A nanobody against a Nocardia PemK/MazF family toxin

The starting design is a nanobody (VHH) modelled against a type II toxin-antitoxin system PemK/MazF family toxin from Nocardia. Every structure and binding outcome described here comes from computation, not measurement.

Target sequence: MKRGEVWTCAPMRPSGEPMPGRRPVIVVSDTSVIDSPYRWLHVVPLHDSDPGHLLATKTAHGWANALEIHPVYRPWLTEAVGALTEHEAESLDARLRATVGL

Starting nanobody, numbered sequentially along the chain: QVQLQESGGGLVQAGGSLRLSCAASGSISGIIAEGWYRQAPGKEREFVAAILSGVARDYADSVKGRFTISRDNAKNTVYLQMNSLKPEDTAVYYCAVLTLGRLGYDYWGQGTQVTVSS

Predicted structure:
């Protein structure tokens, strides 16, 4: 797993039962967090439709809204489905910095 | 009521240049992003360029290296310098501003036509 990869996020109860909210997400946690045993990561969900504002990034995998930074449980990331291009990642990074005031 | 007004559109030959301007009629506080979209006939509106948090600049792949977004803070005006224009750049260009105020507003201009002849 690397920053900027697109994964299927499949939320599950502790029993292993599926929860609602299965969707593709972009991993945006720092590499040091991703490479650690820490159980939680930050992701940006992908949507099928354009949110229609300047903090959205169009990708080959859908639209990423930089206002939607979500914590997820690492085992919910079940399958790698792709990665952002360099330009897509740069566009999202600039928007994430703007969103959080960095 | 604050309004955005675009100017600088027109007809130009392929390979030519145009400079679009977007002026605000008053103060807009809490700007987090400002930039340009375009819409060609029969197509969806598409992102062109943005200034994010007043410093970072981002461009659509189709215009990168040809278009430059900038801001004149003294004039409260955003510019889009369009060089090496192609017929596929023909569209109505819209200025947009996104704020994080209590109202959570997108501000949009009325659009300016850019036509690039071959």
């Amino acid at each position: 797993m690397k920053r900027g990869e697109v994964w299927t996020c499949a939320p599950m109860r502790p029993s292993g039962e599926p929860m609602p909210g299965r969707r593709p997400v972009i991993v945006v946690s720092d590499t040091s967090v991703i490479d650690s045993p820490y159980r939680w990561l930050h992701v940006v969900p992908l949507h099928d439709s354009d949110p229609g504002h300047l903090l959205a990034t169009k990708t080959a995998h859908g639209w990423a809204n930089a206002l939607e930074i979500h914590p997820v449980y690492r085992p919910w990331l079940t399958e790698a489905v792709g990665a952002l291009t360099e330009h897509e990642a740069e566009s999202l990074d600039a928007r994430l910095r703007a969103t959080v005031g960095l | 009521q604050v309004q955005l007004q675009e100017s600088g559109g027109g007809l130009v030959q392929a390979g030519g240049s145009l400079r679009l301007s977007c002026a605000a009629s008053g103060s807009i506080s809490g700007i987090i992003a400002e930039g340009w979209y375009r819409q060609a006939p029969g197509k969806e509106r598409e992102f062109v360029a943005a200034i994010l948090s007043g410093v970072a600049r981002d461009y659509a792949d189709s215009v990168k290296g040809r278009f430059t977004i900038s801001r004149d803070n003294a004039k409260n005006t955003v510019y889009l310098q369009m060089n090496s224009l192609k017929p596929e750049d023909t569209a109505v260009y819209y200025c947009a501003v996104l704020t994080l105020g209590r109202l959570g507003y997108d501000y949009w201009g009325q659009g300016t036509q850019v036509t690039v002849s071959s």

The nanobody sits across a target loop and a neighbouring helix. On the loop, its Ala33, Tyr37 and Phe47 surround target Leu54, with Tyr37 hydrogen bonding to the backbone of His53 and Leu54. Binder Leu98 rests against target His53 and Leu55, while binder Ile32 spans Leu55 and the helix's Ala98.

Along the helix, binder Leu52 covers target Ala94 and Arg95, and binder Ser53 meets Ala98. Binder Asp58 hydrogen bonds to target Ser91 and forms a salt bridge with Arg95. The binder's Asp61 and Tyr59 backbone hydrogen bond to target His87.

Each step makes changes to the reference, the best design so far, and is compared with it.

1. S53R, D58Y and D106L together underperform the starting design in silico by a wide margin. The variant has no reliable pose, so its contacts cannot be read. Tyrosine cannot reproduce Asp58's charge pairing with target Arg95, a plausible cost, though the other changes may matter too.

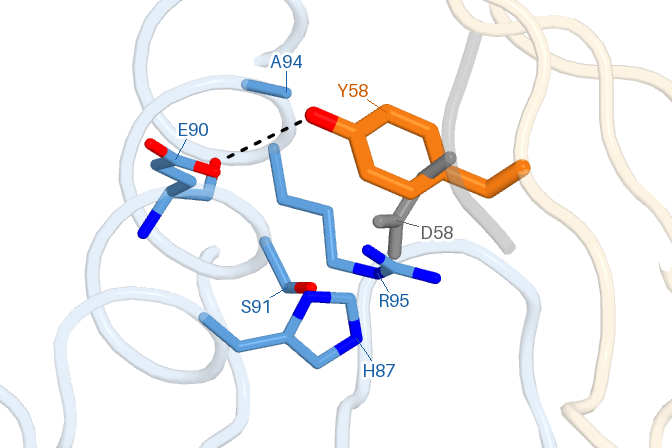
D58Y near target His87, Ser91 and Arg95, with the old side chain gray, the new one orange and target residues blue. In every panel, a dashed line is a polar contact in that particular model; only those that persist from model to model count as bonds in the text.

2. With I32F and G104Q, the design performs about level with the reference in silico and is not kept. The larger Phe32 retains target Leu55 and Ala98 and reaches Thr99, but binder Tyr59 loses its backbone hydrogen bond to target His87. Position 104 stays clear of the target.

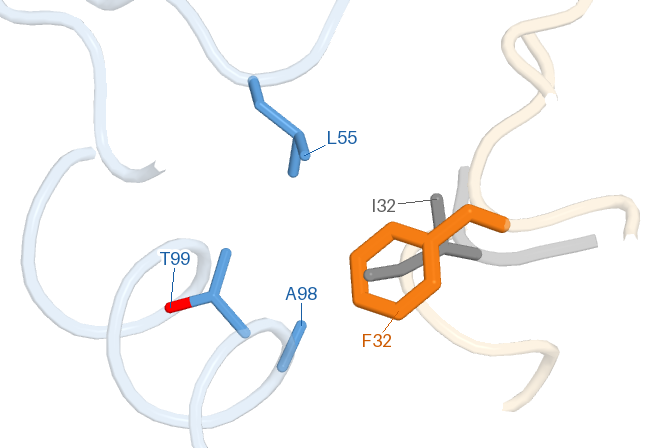
I32F beside target Leu55, Ala98 and Thr99.

3. Pairing G104Q with D106N outperforms the reference in silico, and both carry forward. Asp106 only grazed target Gly52 and His53, whereas Asn106 hydrogen bonds to the Gly52 backbone and packs against His53. Binder Ala33 also gains target Leu55. An amide can donate a hydrogen bond to a backbone carbonyl, which a carboxylate cannot. That may explain the gain, although Gln104, still without a lasting contact, could help indirectly.

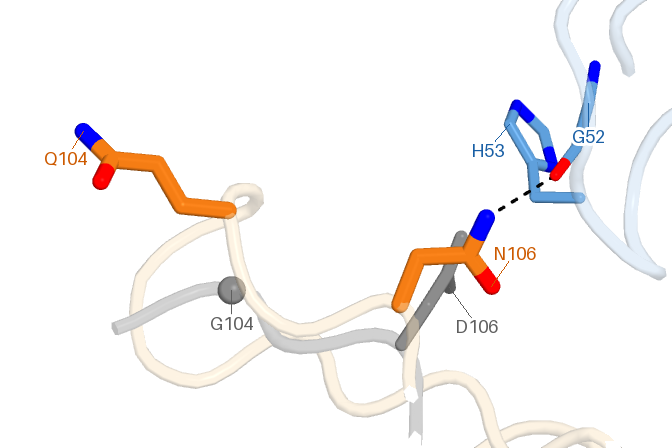
D106N and G104Q, with target Gly52 and His53.

4. The combination E34S, S53Y and Y59L underperforms in silico and is dropped. Position 34 skims target Leu54 before and after, and Tyr53 meets target Ala98 just as serine did. Leu59 lacks the backbone hydrogen bond to target His87, and binder Ala33 loses target Leu55. The added aromatic bulk seems to bring nothing that offsets these losses.

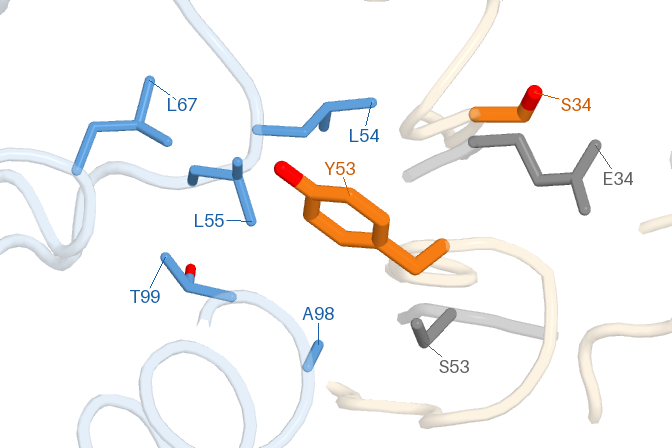
S53Y and E34S, with target Leu54, Leu55 and Ala98.

5. I32V with G35Y underperforms heavily in silico, leaving the reference in place. No dependable pose emerges. Valine shortens a side chain that lay against target Leu55, and tyrosine puts a ring where glycine just brushed target Leu54, so crowding is one possible cause.

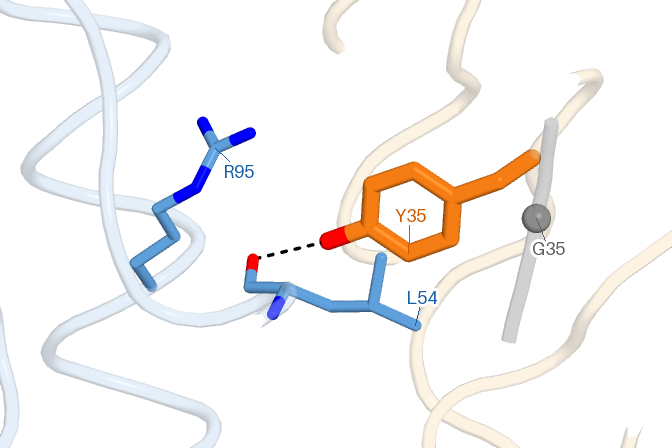
G35Y near target Leu54 and Arg95.

6. A33G and G35F also underperform greatly in silico and are discarded. Gly33 gives up alanine's packing against target Leu54 and Leu55. Phe35 now meets Leu54, as do binder Ala96, Asn106 and Trp108, but binder Phe47 loses it. Binder Ile32 leaves target Leu55, and binder Tyr37 loses its bond to the target His53 backbone. A ring at 35 appears to rearrange the pocket around Leu54, trading established contacts for new ones.

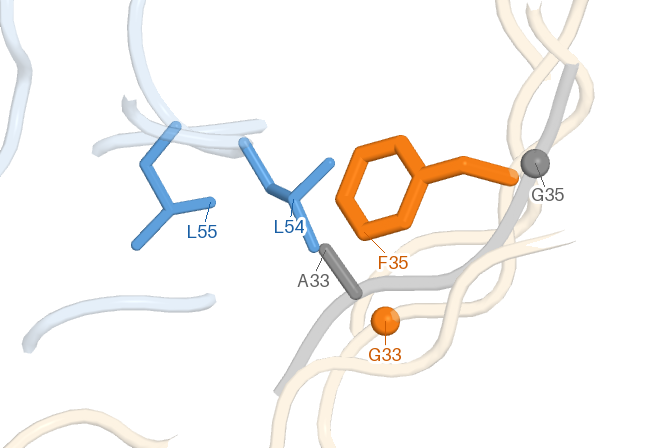
A33G and G35F beside target Leu54 and Leu55.

7. Introducing A33M and L52S makes the design underperform sharply in silico, so neither stays. Met33 keeps target Leu54 and exchanges Leu55 for Arg95. Ser52 abandons leucine's cover of target Ala94 and Arg95, only brushing Ala98, which binder Ser53 loses. Binder Lys64 gains a salt bridge with target Glu90, apparently too little to replace nonpolar packing on the helix.

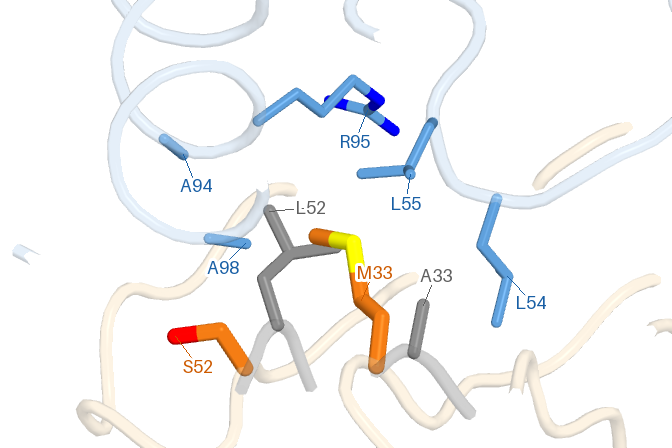
A33M and L52S, with target Leu54, Leu55, Ala94, Arg95 and Ala98.

8. A56I, R57T and G101L outperform the reference in silico and all join it. Where alanine hardly reached target Ala94, Ile56 packs against Ala94 and Arg97, whose side chain has a nonpolar stem. Positions 57 and 101 remain off the target. Elsewhere, binder Lys64 pairs with target Glu90, binder Leu103 meets target Leu67, and Asn106 adds a bond to the target Leu54 backbone, while binder Ala33 loses target Leu55. Better helix coverage is an attractive explanation, but the three changes cannot be separated.

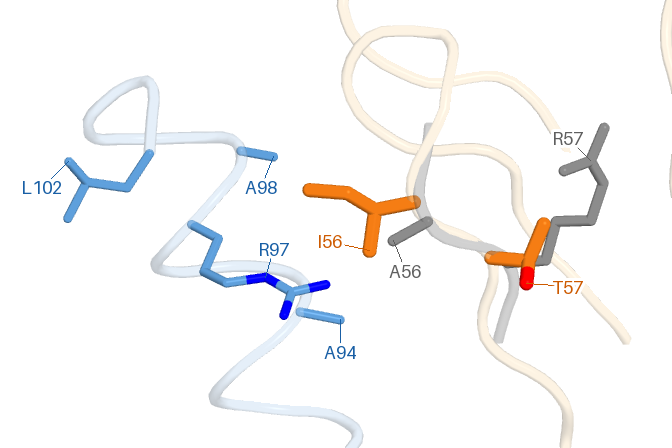
A56I and R57T, with target Ala94, Arg97, Ala98 and Leu102.

9. Next come I32L and I56V, which underperform markedly in silico and are set aside. Leu32 still contacts target Leu55, but Val56, a carbon shorter than isoleucine, loses target Arg97 and only grazes Ala94. The Lys64, Leu103 and Asn106 contacts gained in step 8 disappear too. Reach at 56 may help seat the whole binder, though the altered branching at 32 could contribute.

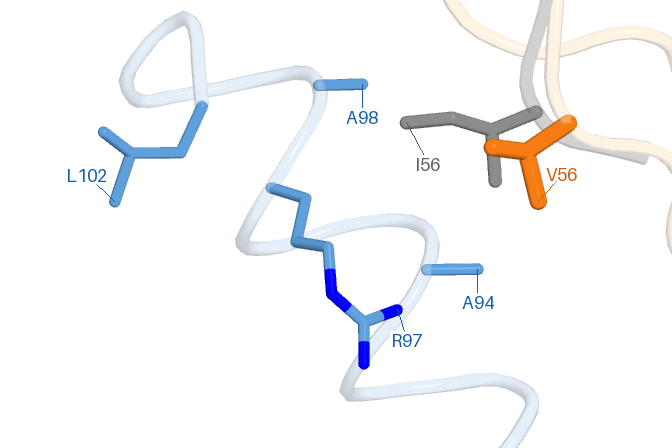
I56V near target Ala94, Arg97 and Ala98.

10. A variant carrying A33M, Y59F and Y105N underperforms by a long way in silico, and the reference stands. Met33 again extends from target Leu54 to Arg95, while binder Leu52 slips from target Ala94 and Arg95 to Ala98. Phe59 loses the backbone bond to target His87, and position 105 still skims target His53. Binder Ile32 loses target Leu55, although binder Lys64 and Leu98 gain target His87 and Leu54, respectively. Methionine may be competing for Leu52's space.

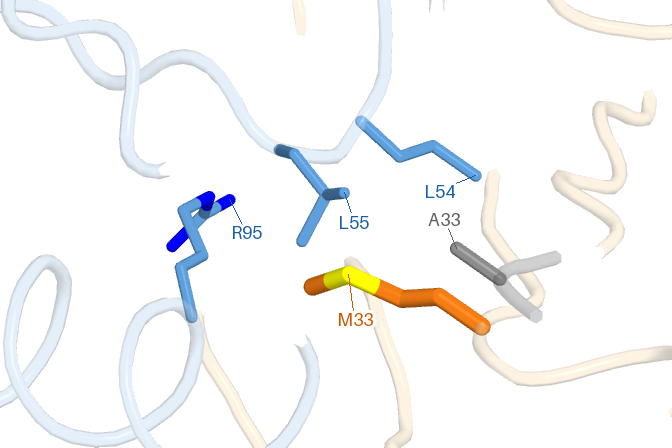
A33M among target Leu54, Leu55 and Arg95.

11. L52V plus N106Y underperforms severely in silico and is not retained. Val52 keeps target Ala94 and Arg95. Tyr106 packs against target His53 and Leu54 and keeps the Leu54 backbone bond, but loses the one to Gly52. The pose shifts: new contacts form, but binder Ile32, Phe47 and Ser53 leave target Leu55, Leu54 and Ala98, respectively. A shorter side chain on the helix and a bulkier one on the loop may together unsettle the fit.

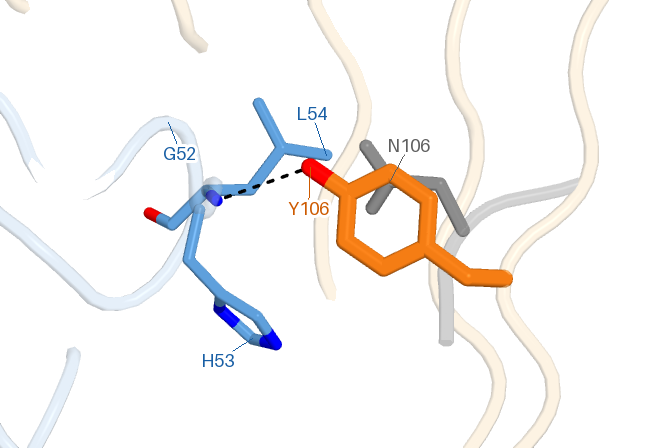
N106Y with target Gly52, His53 and Leu54, the old binder laid onto the new pose.

12. With A50Y and N106S, the design strongly underperforms in silico, and both are rejected. The model finds no convincing pose. Ala50 lay at the edge of target Leu54, where a ring may not fit, and serine may be too short for asparagine's bonds to the loop backbone.

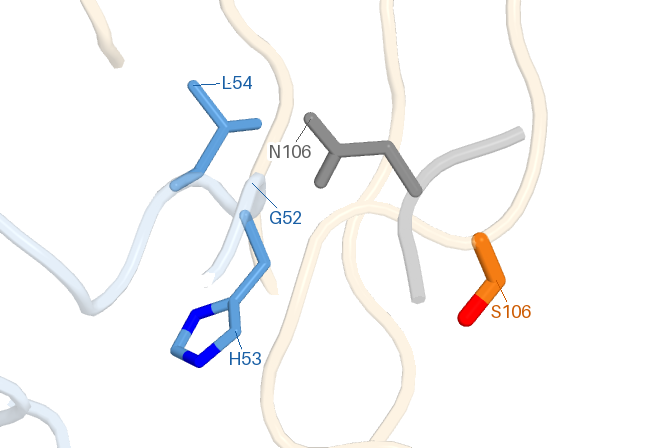
N106S near target Gly52, His53 and Leu54, the variant laid onto the earlier design's pose.

13. Together, L52F, D58Q and N106H underperform badly in silico and go no further. Phe52 adds target Leu54, Leu55 and Ala98 to leucine's contacts, while binder Ser53 loses Ala98. Gln58 still touches target Ser91 but has neither the hydrogen bond nor the Arg95 salt bridge. His106 keeps target His53 but drops the backbone bonds. Broader packing, and a bond regained between binder Asp61 and target His87, seem unable to replace these polar anchors.

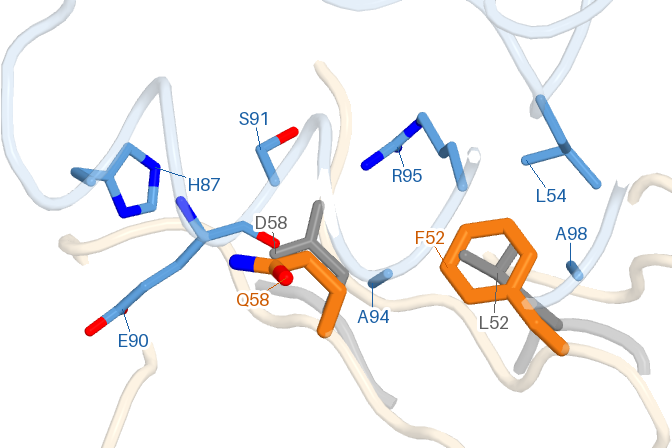
L52F and D58Q, with target Leu54, Ser91, Ala94, Arg95 and Ala98.

14. E34I and D58H likewise underperform by a large margin in silico and are left out. Position 34 remains peripheral to target Leu54. His58 lies against target Glu90, Ser91 and Ala94 without aspartate's hydrogen bond or salt bridge. Contacts reshuffle: among the gains, binder Glu44 pairs with target Lys58, but Ile56 loses target Ala94 and Asn106 loses its target Leu54 bond. This again suggests that position 58 needs its carboxylate.

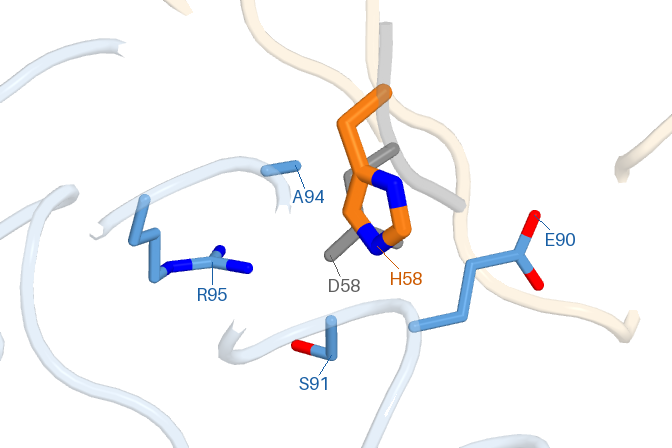
D58H beside target Glu90, Ser91, Ala94 and Arg95.

15. The changes I32M and L52K underperform drastically in silico, so the reference holds. The nanobody adopts a different pose, with Met32 off the target and Lys52 against target Tyr38, away from the helix. Placing a positive charge beside target Arg95 may disfavor the original arrangement.

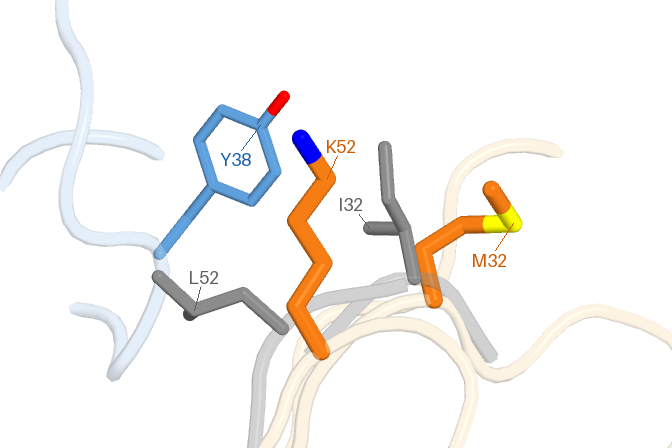
L52K and I32M with target Tyr38, the old binder laid onto the new pose.

16. I32F with L100V outperforms the reference in silico, and both are kept. Ile32 touched only target Leu55 in the reference, whereas Phe32 spans Leu55 and Ala98. Position 100 has no persistent contact either way. Binder Tyr37 regains its bond to the target Leu54 backbone, and binder Leu98 packs against Leu54. The ring may help bridge loop and helix, but I32F brought no gain in step 2's combination, so its benefit may depend on Val100 or earlier changes.

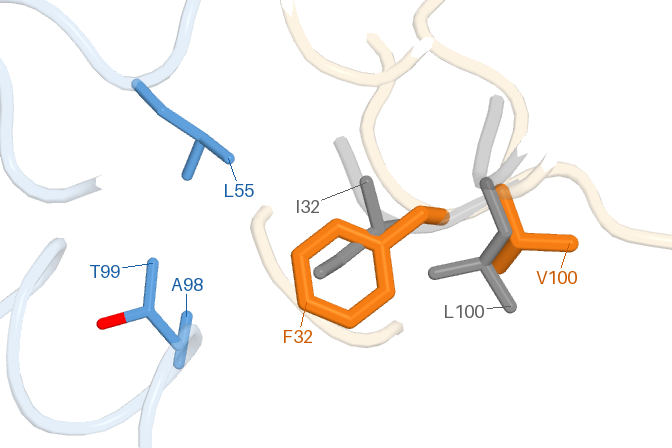
I32F and L100V, with target Leu55, Ala98 and Thr99.

This design is the overall best. It far outperforms the start in silico, with a confidently predicted interface, and carries I32F, A56I, R57T, L100V, G101L, G104Q and D106N.

Final nanobody: QVQLQESGGGLVQAGGSLRLSCAASGSISGIFAEGWYRQAPGKEREFVAAILSGVITDYADSVKGRFTISRDNAKNTVYLQMNSLKPEDTAVYYCAVLTVLRLQYNYWGQGTQVTVSS

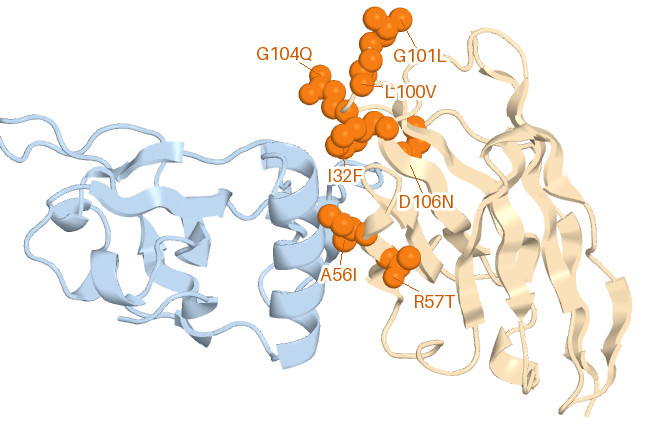
The final complex, with the target pale blue, the binder pale orange and side chains that differ from the start as orange spheres.

The predictions favor a binder that holds loop and helix together, though no change was tested alone. Around target Leu54, they favor binder Tyr37 and Phe47, with small residues at 33, 35 and 50 leaving room. Binder Phe32 and Leu98 cover target Leu55, Leu103 reaches target Leu67, and Asn106 supplies a compact amide for the loop backbone.

On the helix, they favor aliphatic Leu52 and Ile56 over target Ala94, Arg95 and Arg97, with a small Ser53 beside Ala98. The polar anchors are binder Asp58 at target Ser91 and Arg95, binder Lys64 at target Glu90, and binder Tyr59 and Asp61 at target His87.

The predictions disfavor rings at 35 or 50, shortening Ile56, and replacing Ala33, Leu52, Asp58 or Asn106, even when the substitute touches more of the target.